Designing a nanobody against a TIGR03792 family protein

The target is a TIGR03792 family protein from Erysipelotrichales.

Target sequence: MYKTYQHPQLLEILTYEVDEEYRKEYLKMDHEVWSLGESKFPGYIGKDTWISKTYPNQITHIIYWESKAAWDSIPESVIHRLHAEADQRVPKDKIKRICAYHLENELQKIIEYRNDCQLYDADDEKDC

Starting nanobody, numbered sequentially like the target: QVQLQESGGGLVQPGGSLRLSCAASGSTISRYSIGWYRQAPGKQREPVAISYSNGDTEYAEPVKGRFTISRDNAQNKVYLQMNSLKPEDTAVYYCWLFRRRPAFDSWGQGTQVTVSS

Modelled complex:
Amino acid sequence: MYKTYQHPQLLEILTYEVDEEYRKEYLKMDHEVWSLGESKFPGYIGKDTWISKTYPNQITHIIYWESKAAWDSIPESVIHRLHAEADQRVPKDKIKRICAYHLENELQKIIEYRNDCQLYDADDEKDC
Amino acid sequence: QVQLQESGGGLVQPGGSLRLSCAASGSTISRYSIGWYRQAPGKQREPVAISYSNGDTEYAEPVKGRFTISRDNAQNKVYLQMNSLKPEDTAVYYCWLFRRRPAFDSWGQGTQVTVSS
Repeated sequence: MYKTYQHPQLLEILTYEVDEEYRKEYLKMDHEVWSLGESKFPGYIGKDTWISKTYPNQITHIIYWESKAAWDSIPESVIHRLHAEADQRVPKDKIKRICAYHLENELQKIIEYRNDCQLYDADDEKDC
Repeated sequence: QVQLQESGGGLVQPGGSLRLSCAASGSTISRYSIGWYRQAPGKQREPVAISYSNGDTEYAEPVKGRFTISRDNAQNKVYLQMNSLKPEDTAVYYCWLFRRRPAFDSWGQGTQVTVSS
């Protein structure tokens, strides 16, 4: 039996720029290190990854969490180990963070509208 | 953006000591985990010491008992006291500010430590 979550209370939206020569390895590393590593913890729902044809070096992740508390609950020691593992695959100086948002607090999906993701910024991760 | 600058490296004889410093600007460090990495020639970069945001510390096995990480939140600095240095500690030492997600601006440019007779 598996847990069914009806809707997230946090969307984490990240856009990175990765040089062409690292792009394929970045995608593999992101799945194998970050997605698999975080999916073991309660409250991780899922992740969509998008690549723009117009800006093909830019990779956008939309990560769905049950809540901000779930996002915050992963121990720092785990996050540090994930960083160390990721850096061995694609060094951090090859990954430029363009944008980081948290869309949170009693989220409501408007099916007929495309919402602008600039409604709220994450605390110390406000880059947009 | 946060900018990090390492200092305090140099040439020292085996058994000697050095104190590395990491100065941060652009944000306060009190809410972040901050640590030190090192990279020896021909080797992968490896973690050395981490000061977690909750006050806990963690050390790599080869440096336990010899290195001490500490903070000065008022001056926005982190230190690495390195005692009983060995030739194997020779590396470029990097300070990095731990973010939940990777960021290019979360680590410094490095300071060279050389331990030789």

All structures and outcomes here are computed predictions, and none has been measured.

1. Problem: What does R99→L + R101→S do in the binder's CDR3? Solution: The predicted effect is negative. Binder R99 sits near the like-charged target R97 and hydrogen-bonds through its backbone to target H83. Binder R101 forms salt bridges with target E12 and E38, which serine cannot do. That loss may outweigh any relief from repulsion, but the candidate has no reliable modelled placement, so neither substitution can be singled out.

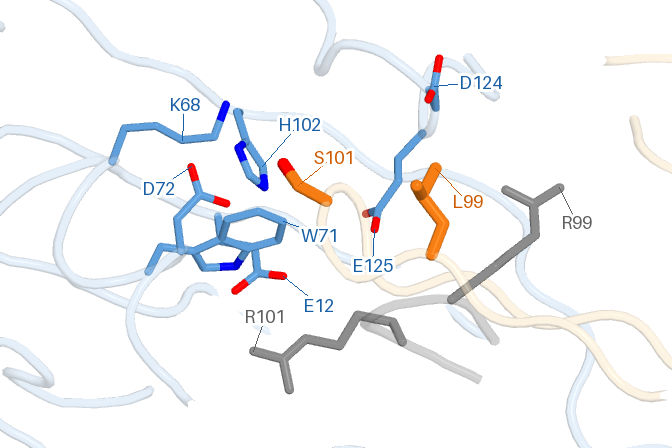
R99→L + R101→S overlaid on the earlier pose near target E12, W71 and H102, with old side chains gray, new ones orange and target residues blue. These views use one predicted model apiece and draw its polar contacts as dashes; the description keeps to bonds found in a majority of the models.

2. Problem: How does A103→H, also in CDR3, compare with the starting design? Solution: It ranks lower. The alanine only grazes target R97. A histidine ring may be hard to accommodate in this arrangement of the loop, though the binding position is too uncertain to show why.

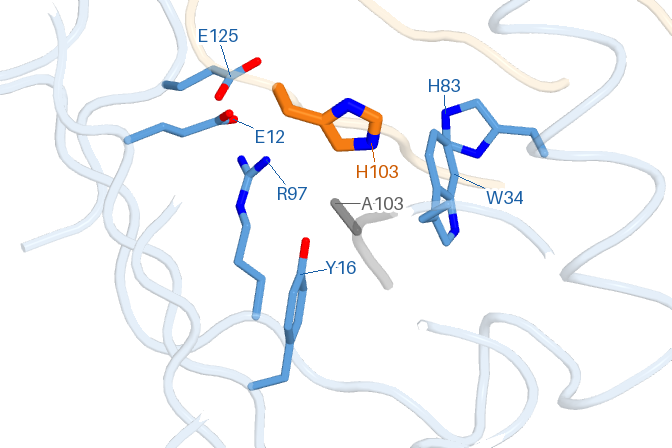
A103→H overlaid on the earlier pose near target Y16, W34 and R97.

3. Problem: What follows from R100→V + R101→E in CDR3? Solution: The candidate is expected to be a weaker binder. Binder R100 pairs with target E38, hydrogen-bonds to the backbone of W71 and lies against W71 and I79. Valine lacks its reach and charge, while glutamate at 101 puts a negative charge where arginine met target E12 and E38. Either could hurt, and no dependable complex emerges to separate them.

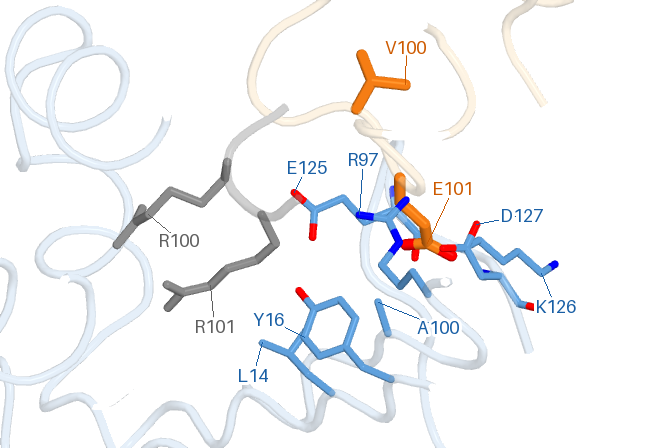
R100→V + R101→E overlaid on the earlier pose near target L14, Y16 and R97.

4. Problem: How does the binder fare with I50→L in CDR2 + R100→L in CDR3? Solution: It is a poorer predicted binder, and the starting design remains the current lead. Binder I50 rests against target H80, and leucine is a modest change of shape there. At 100, leucine gives up the charge that pairs with target E38. This seems the likelier cause, although the pose is uncertain and the substitutions come together.

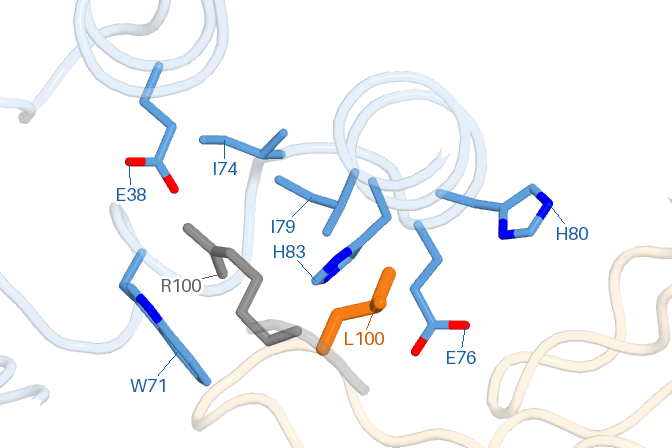
R100→L with target E38, W71, I79 and H83.

5. Problem: What is the effect of S33→M in CDR1 + R101→L + D105→E in CDR3? Solution: The predicted effect is positive, and this candidate becomes the current lead. Binder M33 trades serine's hydrogen bond to target E76 for contact along E76, I79 and H80 on a helix. Binder L101 gives up arginine's salt bridges and settles against target W71 and H102, rings that suit a nonpolar side chain. Binder E105 reaches target H83 and hydrogen-bonds to it, whereas the shorter aspartate had no lasting contact.

The pose also shifts, bringing in the binder's framework: Q44 hydrogen-bonds to the backbone of target Q88, R45 forms a salt bridge with target D87, and P47 meets target A84. Meanwhile binder F98, R99 and P102 lose contacts with target H80, H83 and W34, respectively. The gain belongs to the combination.

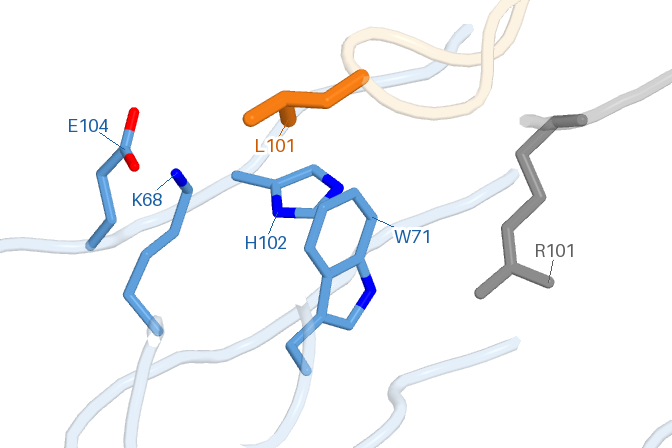
R101→L near target W71 and H102, with the earlier binder overlaid on the candidate's pose.

6. Problem: What happens with Y52→R + E58→M in CDR2 + L101→I in CDR3? Solution: The candidate ranks far lower than the current lead. Binder Y52 covers target E76, S77 and H80, E58 just brushes target S77, and L101 leans on target W71 and H102. Losing the ring at 52 or moving the branch point at 101 could spoil the fit, but without a trustworthy pose the cause stays open.

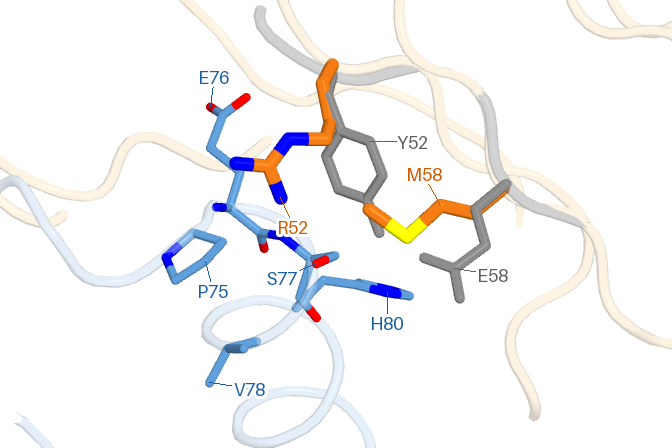
Y52→R + E58→M overlaid on the earlier pose near target E76, S77 and H80.

7. Problem: What does W96→R do at the base of CDR3? Solution: The result is expected to be a weaker binder. The tryptophan lies against target H80 and H83. A flexible, charged arginine probably replaces that broad aromatic surface poorly, although its own contacts cannot be placed with confidence.

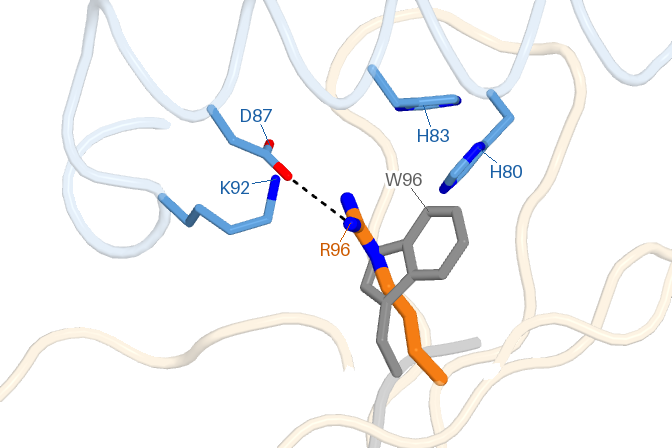
W96→R with target H80, H83, D87 and K92.

8. Problem: How does Y52→W + S53→T in CDR2 + A103→M in CDR3 compare? Solution: It is a much poorer predicted binder. Binder S53 hydrogen-bonds to target E76 through both side chain and backbone, next to Y52. A larger ring and an added methyl group might crowd this spot. Methionine also adds bulk where binder A103 skims target R97 and A100. The modelled complex is too unsettled to distinguish these possibilities.

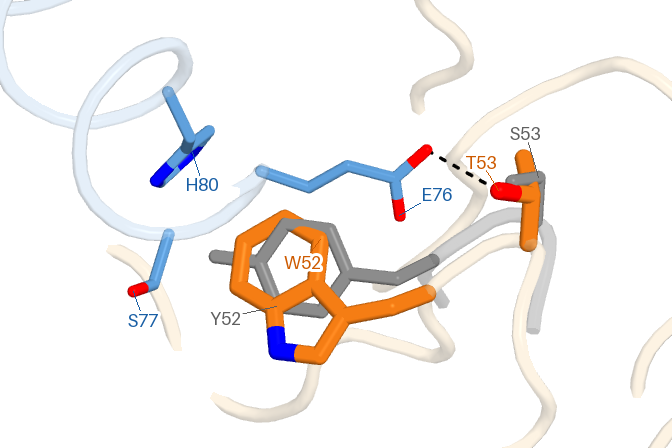
Y52→W + S53→T with target E76, S77 and H80.

9. Problem: What comes of Y52→F in CDR2 + A103→H in CDR3? Solution: The candidate ranks higher and takes over as the current lead. Binder F52 keeps tyrosine's contacts with target E76, S77 and H80 without the hydroxyl. Binder H103 goes well beyond alanine's light touch, fitting against target strand residues L14, R97 and A100 and making a backbone hydrogen bond to R97. The same histidine ranks lower in candidate 2, so its value seems to depend on context, perhaps the shifted pose. Neither substitution is tested alone on this background.

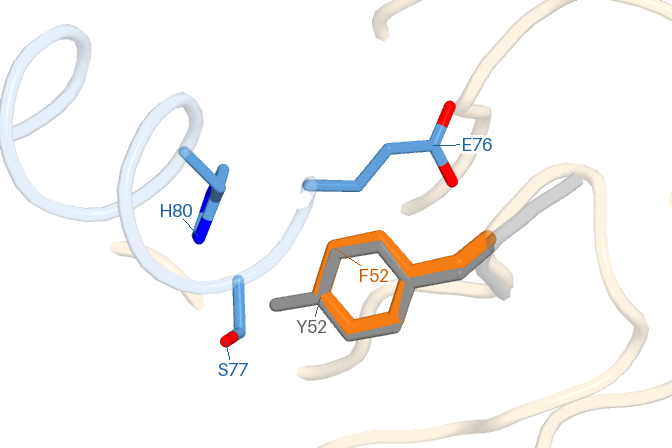
Y52→F with target E76, S77 and H80.

10. Problem: What is the effect of M33→R in CDR1? Solution: The predicted effect is strongly negative. Methionine nestles against target E76, I79 and H80. Arginine could in principle pair with E76, but no convincing pose results. A plausible reading is that a bulky charged group fits badly beside I79 and H80.

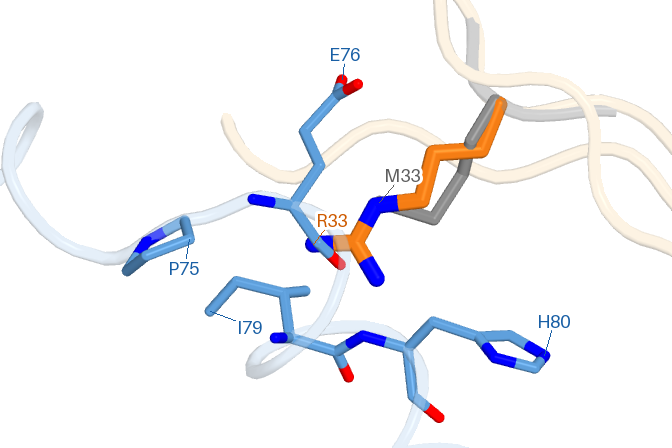
M33→R overlaid on the earlier pose near target E76, I79 and H80.

11. Problem: How does the binder respond to P102→L in CDR3? Solution: It is expected to be a stronger binder and becomes the current lead. The proline makes no persistent contact. Leucine lies against target A100 and Y101 and forms a backbone hydrogen bond with target R97. Replacing proline frees the backbone and supplies an amide hydrogen, which may help the loop meet this strand. The neighbouring binder H103 leaves target A100 and picks up W34.

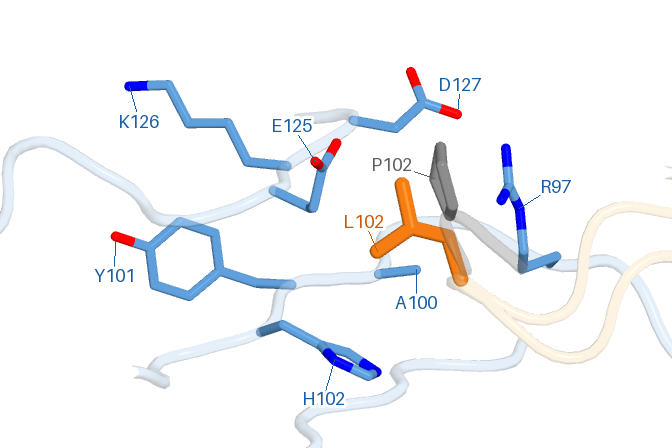
P102→L with target R97, A100, Y101 and H102.

12. Problem: What does L101→S do in CDR3? Solution: The candidate is a poorer predicted binder. Serine still touches target W71 but loses target H102. Next door, binder L102 loses its hydrogen bond to target R97 and its contacts with target A100 and Y101. The leucine at 101 therefore appears to hold this stretch of loop in place as well as making contacts of its own.

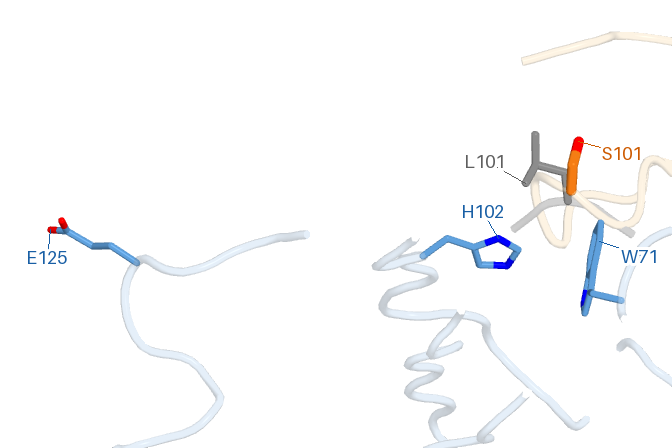
L101→S with target W71 and H102.

13. Problem: What follows from F104→Y in CDR3? Solution: The predicted effect is roughly neutral, and the current lead stays. Either ring makes only glancing contact with target R97, and the added hydroxyl gains no partner on the target.

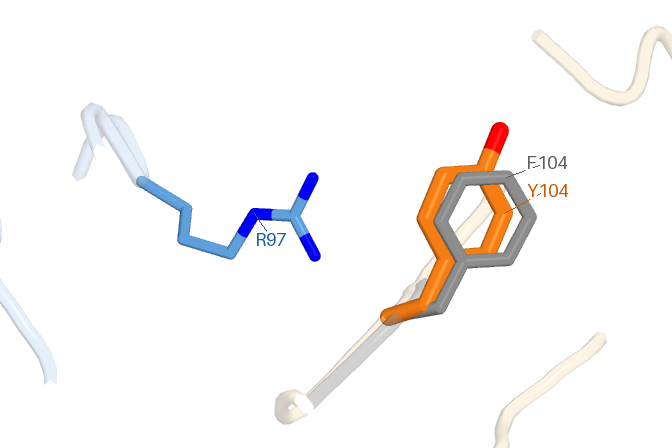
F104→Y with target R97.

14. Problem: How does I50→A + F52→Y in CDR2 compare? Solution: It ranks about level with the current lead and is not carried forward. Binder A50 retains little of isoleucine's contact with target H80, while Y52 keeps the ring contacts and adds a hydrogen bond to H80. Elsewhere, binder Q44 gains contact with target Q88, binder P47 loses target H80, and binder H103 loses target W34. The gains and losses may cancel.

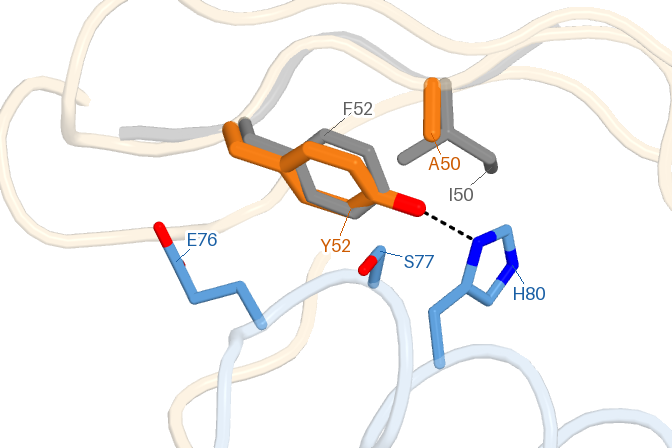
I50→A + F52→Y with target E76, S77 and H80.

15. Problem: What is the effect of R100→M in CDR3? Solution: The candidate is expected to be a much weaker binder. Methionine still lies against target E38, W71 and I79, but the salt bridge to E38 and the hydrogen bond to the W71 backbone are gone. Filling the space is apparently not enough without arginine's charged, hydrogen-bonding tip. This also fits the lower ranks of candidates 3 and 4, which replace the same arginine.

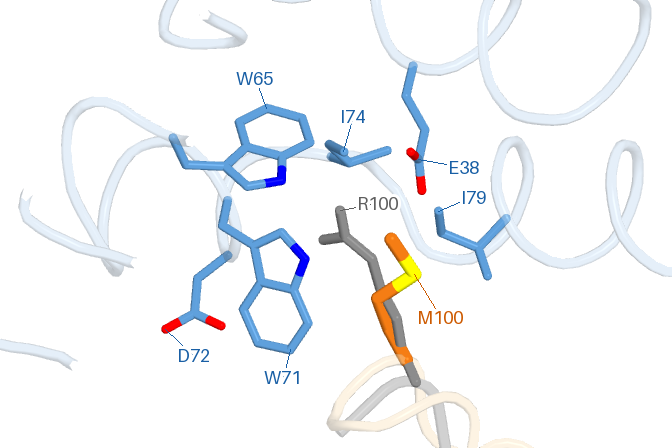
R100→M with target E38, W71 and I79.

The best design overall is candidate 11, carrying S33→M + Y52→F + R101→L + P102→L + A103→H + D105→E. It ranks far higher than the starting design, and its predicted interface is moderately confident.

Final sequence: QVQLQESGGGLVQPGGSLRLSCAASGSTISRYMIGWYRQAPGKQREPVAISFSNGDTEYAEPVKGRFTISRDNAQNKVYLQMNSLKPEDTAVYYCWLFRRLLHFESWGQGTQVTVSS

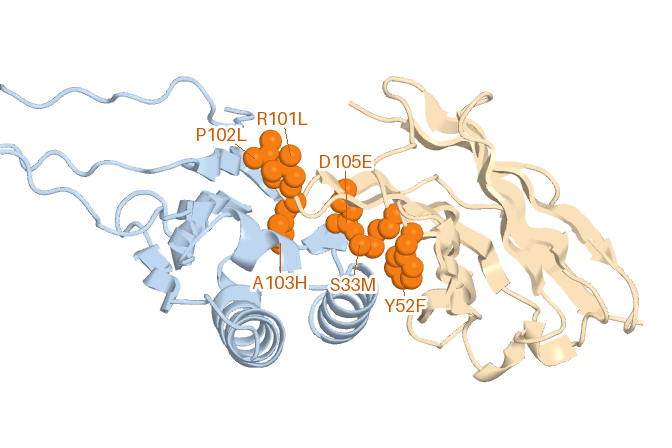
The whole final complex, with the target pale blue, the binder pale orange and the side chains that differ from the start as orange spheres.

The predictions favor a binder that covers the target helix from E76 to Q88. Binder M33, F52, W96 and F98 supply nonpolar and aromatic surface around target I79, H80 and H83. Binder S53 hydrogen-bonds to target E76, and binder E105 to target H83. The framework contributes too, with Y37 bonding to target H80 and H83, and R45 pairing with target D87.

In CDR3, the predictions favor arginine at 100 for target E38 and the W71 backbone, and leucines at 101 and 102 for target W71, H102, A100 and Y101. In that setting, histidine at 103 meets target L14 and W34 and hydrogen-bonds to Y16. Position 104 accepts phenylalanine or tyrosine, and both rings also appear workable at 52. The changes to avoid, by these predictions, are arginine at 33 or 96, shrinking binder L101 to serine, and replacing binder R100 with a nonpolar side chain.